The target is a tautomerase cis-CaaD-like domain-containing protein from Gammaproteobacteria.

Target sequence: MPTYTVTVANLSLSPQQKSQIAEAITAAHNAQTGAPRFFAQVLFSAANQGDHFVGGRANTAPQVYVHGLVREGRSIEIKQGLMSQMLEEIAHIVEITAEDVWIYLQDIPATQMIEFGRFLPAPGEEAEWEKGISPEKRASLPK

Starting minibinder: SRFEKYYEELKRLAEEKGVKEYEEVAILVRRFAKRVFGKVPYEFRRFASAFSHDYSEEKGLKYEA

Structure prediction before any mutation:
Amino acid sequence: MPTYTVTVANLSLSPQQKSQIAEAITAAHNAQTGAPRFFAQVLFSAANQGDHFVGGRANTAPQVYVHGLVREGRSIEIKQGLMSQMLEEIAHIVEITAEDVWIYLQDIPATQMIEFGRFLPAPGEEAEWEKGISPEKRASLPK
Amino acid sequence: SRFEKYYEELKRLAEEKGVKEYEEVAILVRRFAKRVFGKVPYEFRRFASAFSHDYSEEKGLKYEA
């Protein structure tokens, strides 16, 4: 159910680094919540050169920014576990200091989320909700 | 793994605490690591995930995605 957008500035990620980051984020979500891995979506983007500012000044140092949209109602301890695990993995994969990785989680009510063409269920009803995914789409999902 | 010796203690703690859902197990395991090791060691995370899933499956605990 989460969607993570990983934005980079002043660095380029290789296809292998993107794959490793997407796996690390997916594994973190699965480890902290127990949800099936296919619920985690990861998208990548990059700020153009000259488009990154901090404190009102152009920044040329590497930066990774993770914006995570997560279902509302998850405990703060779980969310901090997610953020801590992602921070350590991303800093390692990108070979940058953890200080240059920013991670923001934003809660979204399930009634404001559509996945697989359907509104999300109440928390804890996901296994039954999953059965509503078409057999063809379900068969194509990673395990 | 060098962490498997903690499996039975974690299981006992989870049963004693009466955890009802996956996330409670995950929290318990993370707190255990901080208490025993002073932090969550990088190498512990795979064991922690495996334990949390094994215990939750054994007890029929639900998850919230």

All structures and binding effects described here are predicted by computation, not measured.

Problem: Binder I27, in helix 2, packs against target E77 and I78, while loop residue K62 grazes target G124. How does I27W/K62L fare?

Solution: It scores far below the starting design, which remains the current lead. No reliable binding pose emerges. Tryptophan may be too bulky here, but the two changes cannot be separated.

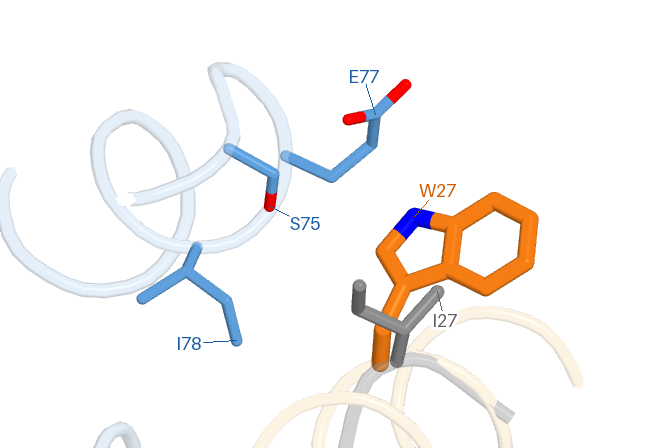
I27W near target E77 and I78, with the old side chain gray, the new one orange and target residues blue. Each close-up shows one of several predicted models, with close polar atoms joined by dashes; some don't hold up in repeat predictions, and the text doesn't count them.

Problem: Binder E23, in helix 2, forms a salt bridge with target R74 and touches I78. What does E23Q do?

Solution: Predicted affinity falls, and the binder's placement becomes uncertain. Glutamine keeps the size but drops the charge, suggesting that the salt bridge matters.

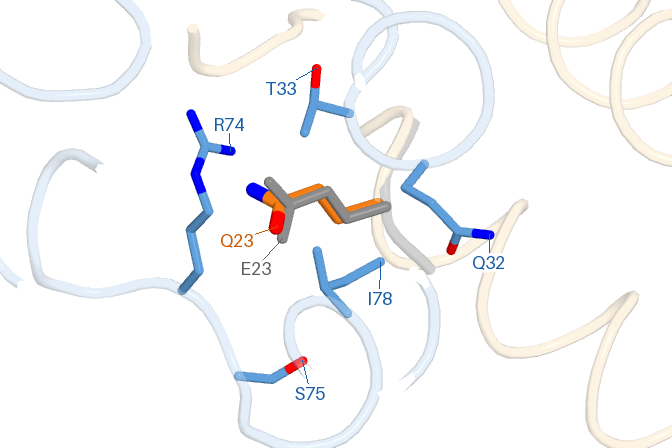
E23Q beside target R74 and I78.

Problem: Binder A26, in helix 2, rests on target Q32. Loop residue E64 pairs with target R71, touches P123 and makes a backbone hydrogen bond to R74. What follows from A26V/E64F?

Solution: Predicted affinity is about level, so the lead stands. V26 also reaches target I78, F64 trades the salt bridge for contact with target G124, and binder R30 shifts from target G81 to Q32 and E77. Gains and losses may cancel.

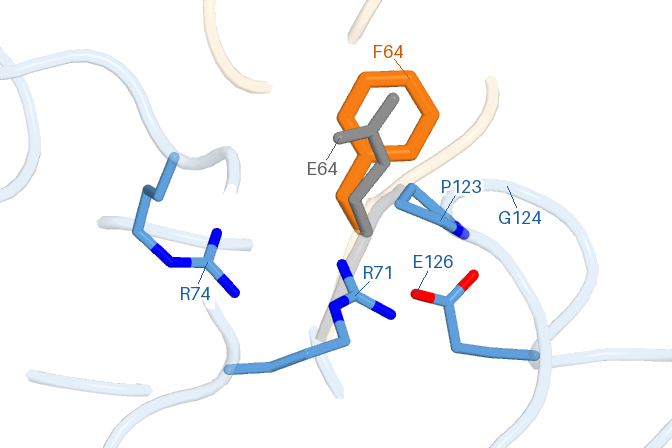
E64F with target R71, R74, P123 and G124.

Problem: How does A26L/E64Y perform at those same sites, by target Q32 and R71?

Solution: This variant underperforms in silico and yields no dependable pose. Leucine's extra bulk or tyrosine's hydroxyl could be responsible.

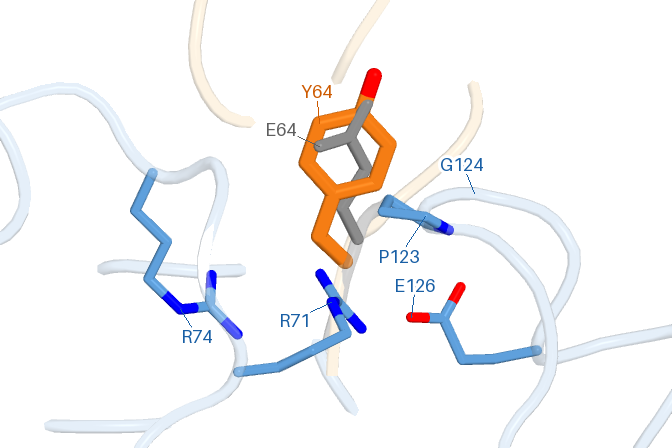
E64Y with target R71, R74 and P123.

Problem: Binder Y63, in the terminal loop, lies against target G34, A35, P36 and E126, while I27 meets target E77 and I78. What about I27E/Y63F?

Solution: The calculation disfavors it and cannot place the binder reliably. E27 may repel target E77, although losing the tyrosine hydroxyl could also contribute.

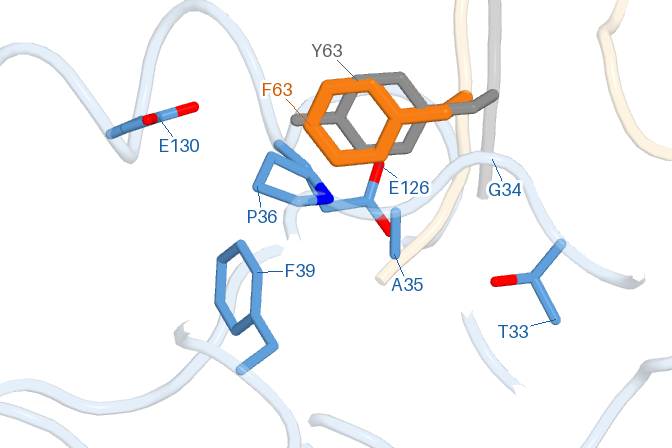
Y63F near target G34, A35, P36 and E126.

Problem: E64S shortens and neutralizes the binder side chain paired with target R71. What is the effect?

Solution: The variant scores about even with the current lead and is not kept. S64 hydrogen-bonds to target R71 and the G124 backbone, and retains its backbone bond to R74. These bonds may compensate for the lost salt bridge.

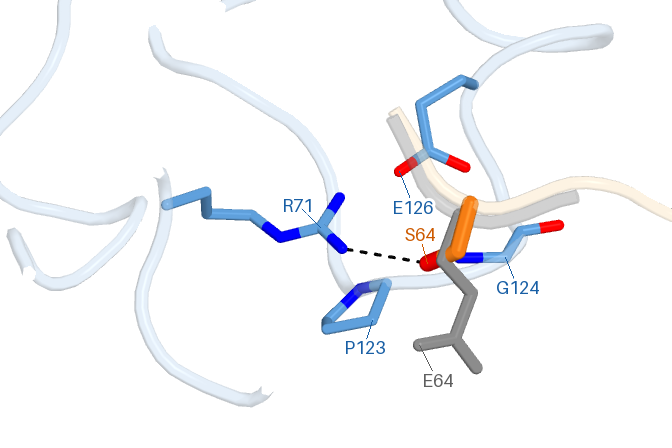
E64S beside target R71 and G124.

Problem: The binder's last residue, A65, touches target M1, F39 and E126, with backbone hydrogen bonds to R74 and E126. Binder E23 pairs with target R74. How does E23Y/A65W compare?

Solution: Predicted affinity falls sharply, and no trustworthy complex is found. Tyrosine cannot form the salt bridge, and tryptophan may crowd the terminus; either could account for the drop.

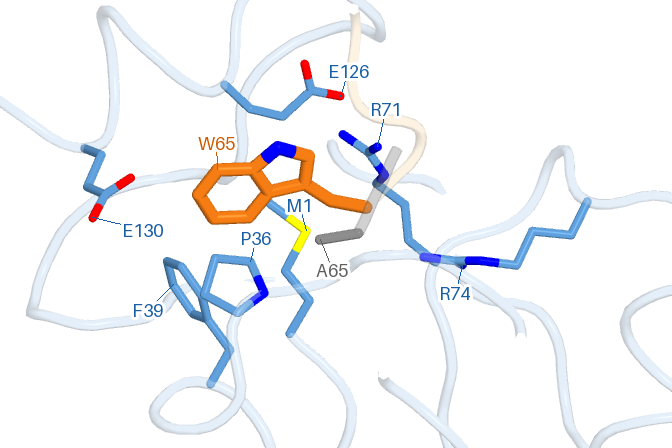
A65W among target M1, F39, R74 and E126.

Problem: I27R/A65L alters the binder's contacts with target E77 and I78, and with M1, F39 and E126. What happens?

Solution: It is strongly disfavored by the calculation, leaving the pose unresolved. Arginine might seem a natural partner for target E77, but the site may prefer compact nonpolar packing. Leucine's share of the loss is unknown.

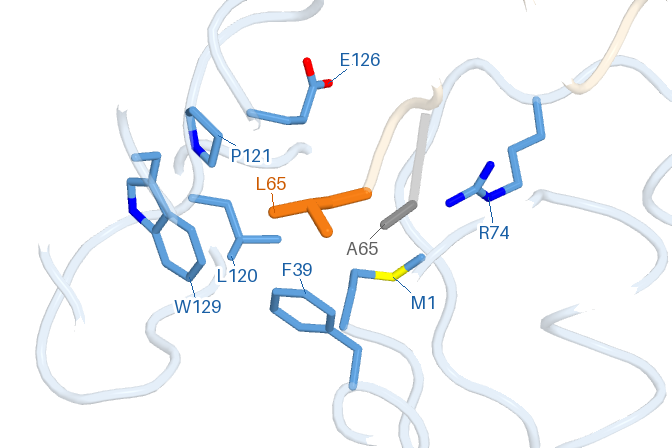
A65L among target M1, F39 and E126.

Problem: I27V trims one carbon from the binder side chain lying on target E77 and I78. Does it matter?

Solution: Predicted affinity hardly moves, and the starting design remains the lead. Valine keeps both contacts, so a smaller branched hydrophobe appears sufficient.

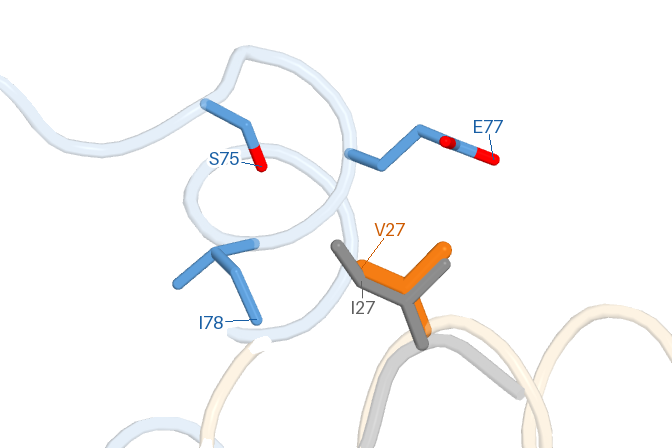
I27V beside target E77 and I78.

Problem: Binder R45, in helix 3, touches target Q85 and forms a salt bridge with E88, while binder E64 pairs with target R71. How does R45F/E64S fare?

Solution: It scores far above the starting design and becomes the current lead. F45 spreads across target Q85, E88 and E89, and binder Y42 gains contact with E88. S64 keeps only its backbone bond to target R74. Since E64S alone makes little difference, R45F is the likely driver, perhaps because its ring covers the nonpolar stems of these polar side chains.

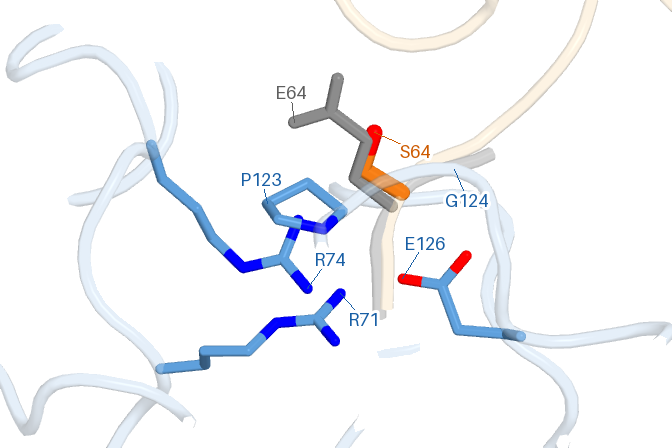
E64S with target R71, R74 and P123.

Problem: In the current lead, A65 still sits against target M1, F39 and E126. What does adding a hydroxyl through A65S do?

Solution: The calculation shows no clear preference, so alanine stays. Serine adds hydrogen bonds to target R71 and E126 but loses M1. The new bonds may only repay the cost of shedding water.

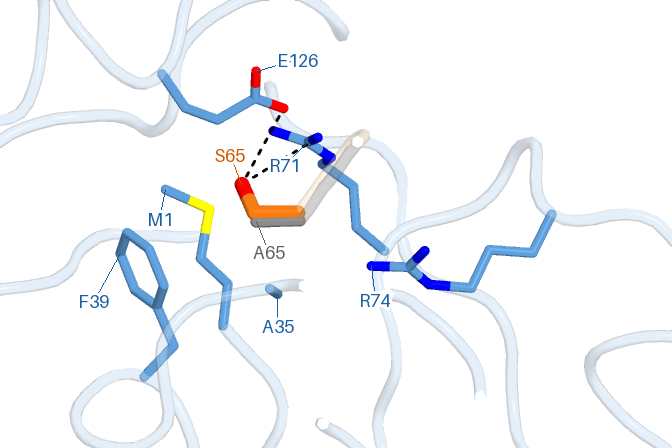
A65S near target F39, R71 and E126.

Problem: Binder H53, in helix 3, both hydrogen-bonds to and leans on target N30. How does H53Q compare?

Solution: It scores below the current lead. Glutamine preserves a hydrogen bond to N30 but loses the packing, which suggests that the ring contributes. A new bond from binder Y63 to target E130 does not make up the difference.

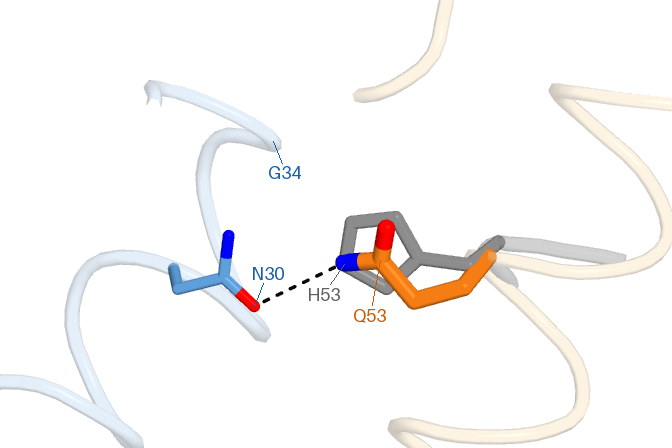
H53Q beside target N30 and G34.

Problem: Binder Y42, in helix 3, lies against target E88, E89 and H92. What is the result of Y42R?

Solution: Predicted affinity rises, and the change joins R45F/E64S in the current lead. Arginine retains that packing while adding a salt bridge to target E89 and a hydrogen bond to H92. Its long stem and positive tip seem well matched to this acidic patch.

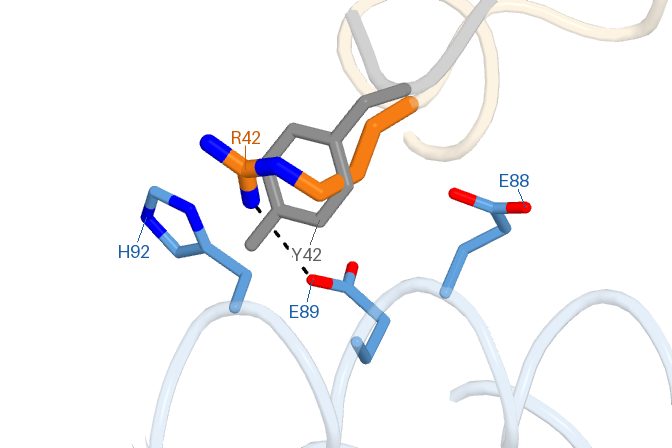
Y42R with target E88, E89 and H92.

Problem: In this lead, A65 only brushes target R71, R74, P123, G124 and E126. What does A65D bring?

Solution: Predicted affinity is essentially unchanged, and the lead is retained. Aspartate forms a salt bridge with target R74, a hydrogen bond to H29, and further packing and backbone bonds. These contacts do not explain the flat result, though a mobile terminus may gain little from them.

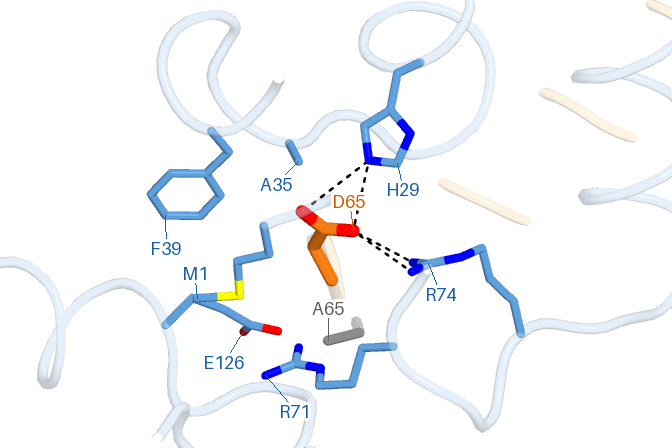
A65D among target H29, R71, R74 and E126.

Problem: Binder F45 covers target Q85, E88 and E89. How does F45Y perform?

Solution: The variant underperforms the current lead in silico. Tyrosine keeps target Q85 and E88 but loses E89, possibly because accommodating the hydroxyl shifts the ring.

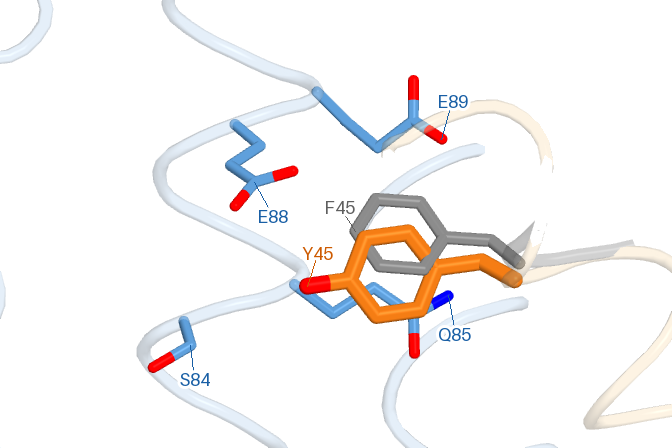
F45Y beside target Q85, E88 and E89.

Problem: Binder R42 engages target E88, E89 and H92, and S49, also in helix 3, touches target A31. What comes of R42T/S49L?

Solution: Predicted affinity falls steeply. T42 makes only a hydrogen bond to target E88, giving up the salt bridge and packing. L49 additionally reaches target N30, while binder H53 loses its bond to that residue's backbone. Both changes may contribute.

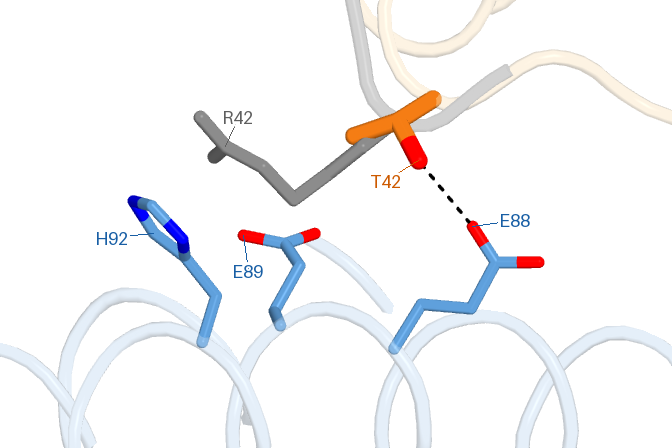
R42T with target E88, E89 and H92.

Problem: Binder E23 still pairs with target R74 and touches I78. What does an aromatic ring do here, in E23F?

Solution: It scores far below the current lead. Phenylalanine keeps the I78 contact but forfeits the salt bridge. Together with E23Q and the variant containing E23Y, this points to a need for negative charge opposite target R74.

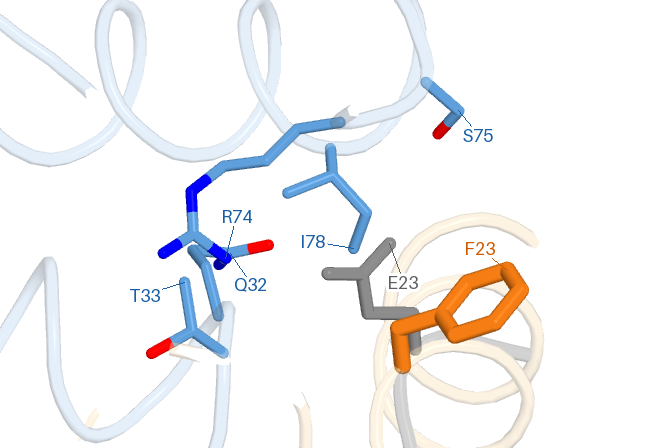
E23F beside target R74 and I78.

The best design overall is Y42R/R45F/E64S, which has a confidently modelled interface and far outperforms the start in silico.

Final sequence: SRFEKYYEELKRLAEEKGVKEYEEVAILVRRFAKRVFGKVPREFFRFASAFSHDYSEEKGLKYSA

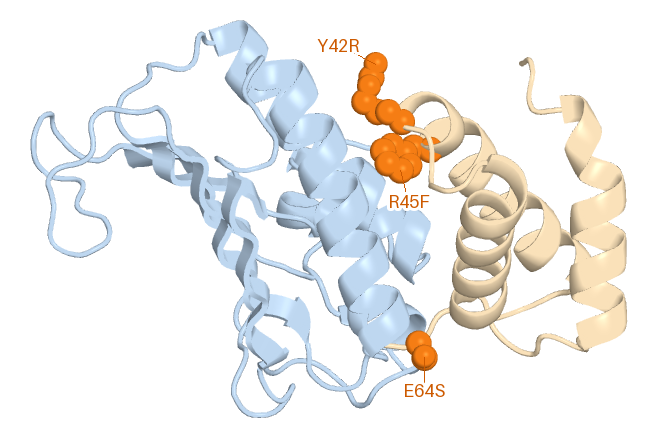
The whole final complex, with the target pale blue, the binder pale orange and the Y42R/R45F/E64S side chains as orange spheres.

Against the target helix bearing Q85, E88, E89 and H92, the predictions favor a long, positive arginine at binder position 42 and a nonpolar phenylalanine ring at 45. They also favor an acidic residue at 23 facing target R74, histidine at 53 against target N30, and isoleucine or valine at 27 on target E77 and I78. Binder Y22, R30, R31 and Y63 supply further modelled contacts, including a salt bridge from R31 to target E77, but none is tested alone.

The calculations disfavor removing the charge at 23, replacing the ring at 53 with glutamine, or adding a hydroxyl at 45. Bulky or charged residues at 27, leucine at 26 or 49, threonine at 42 and large hydrophobes at 65 also look risky, though that evidence comes only from paired changes. Binder positions 64 and 65 tolerate small polar residues, but extra contacts there bring no clear gain in predicted affinity.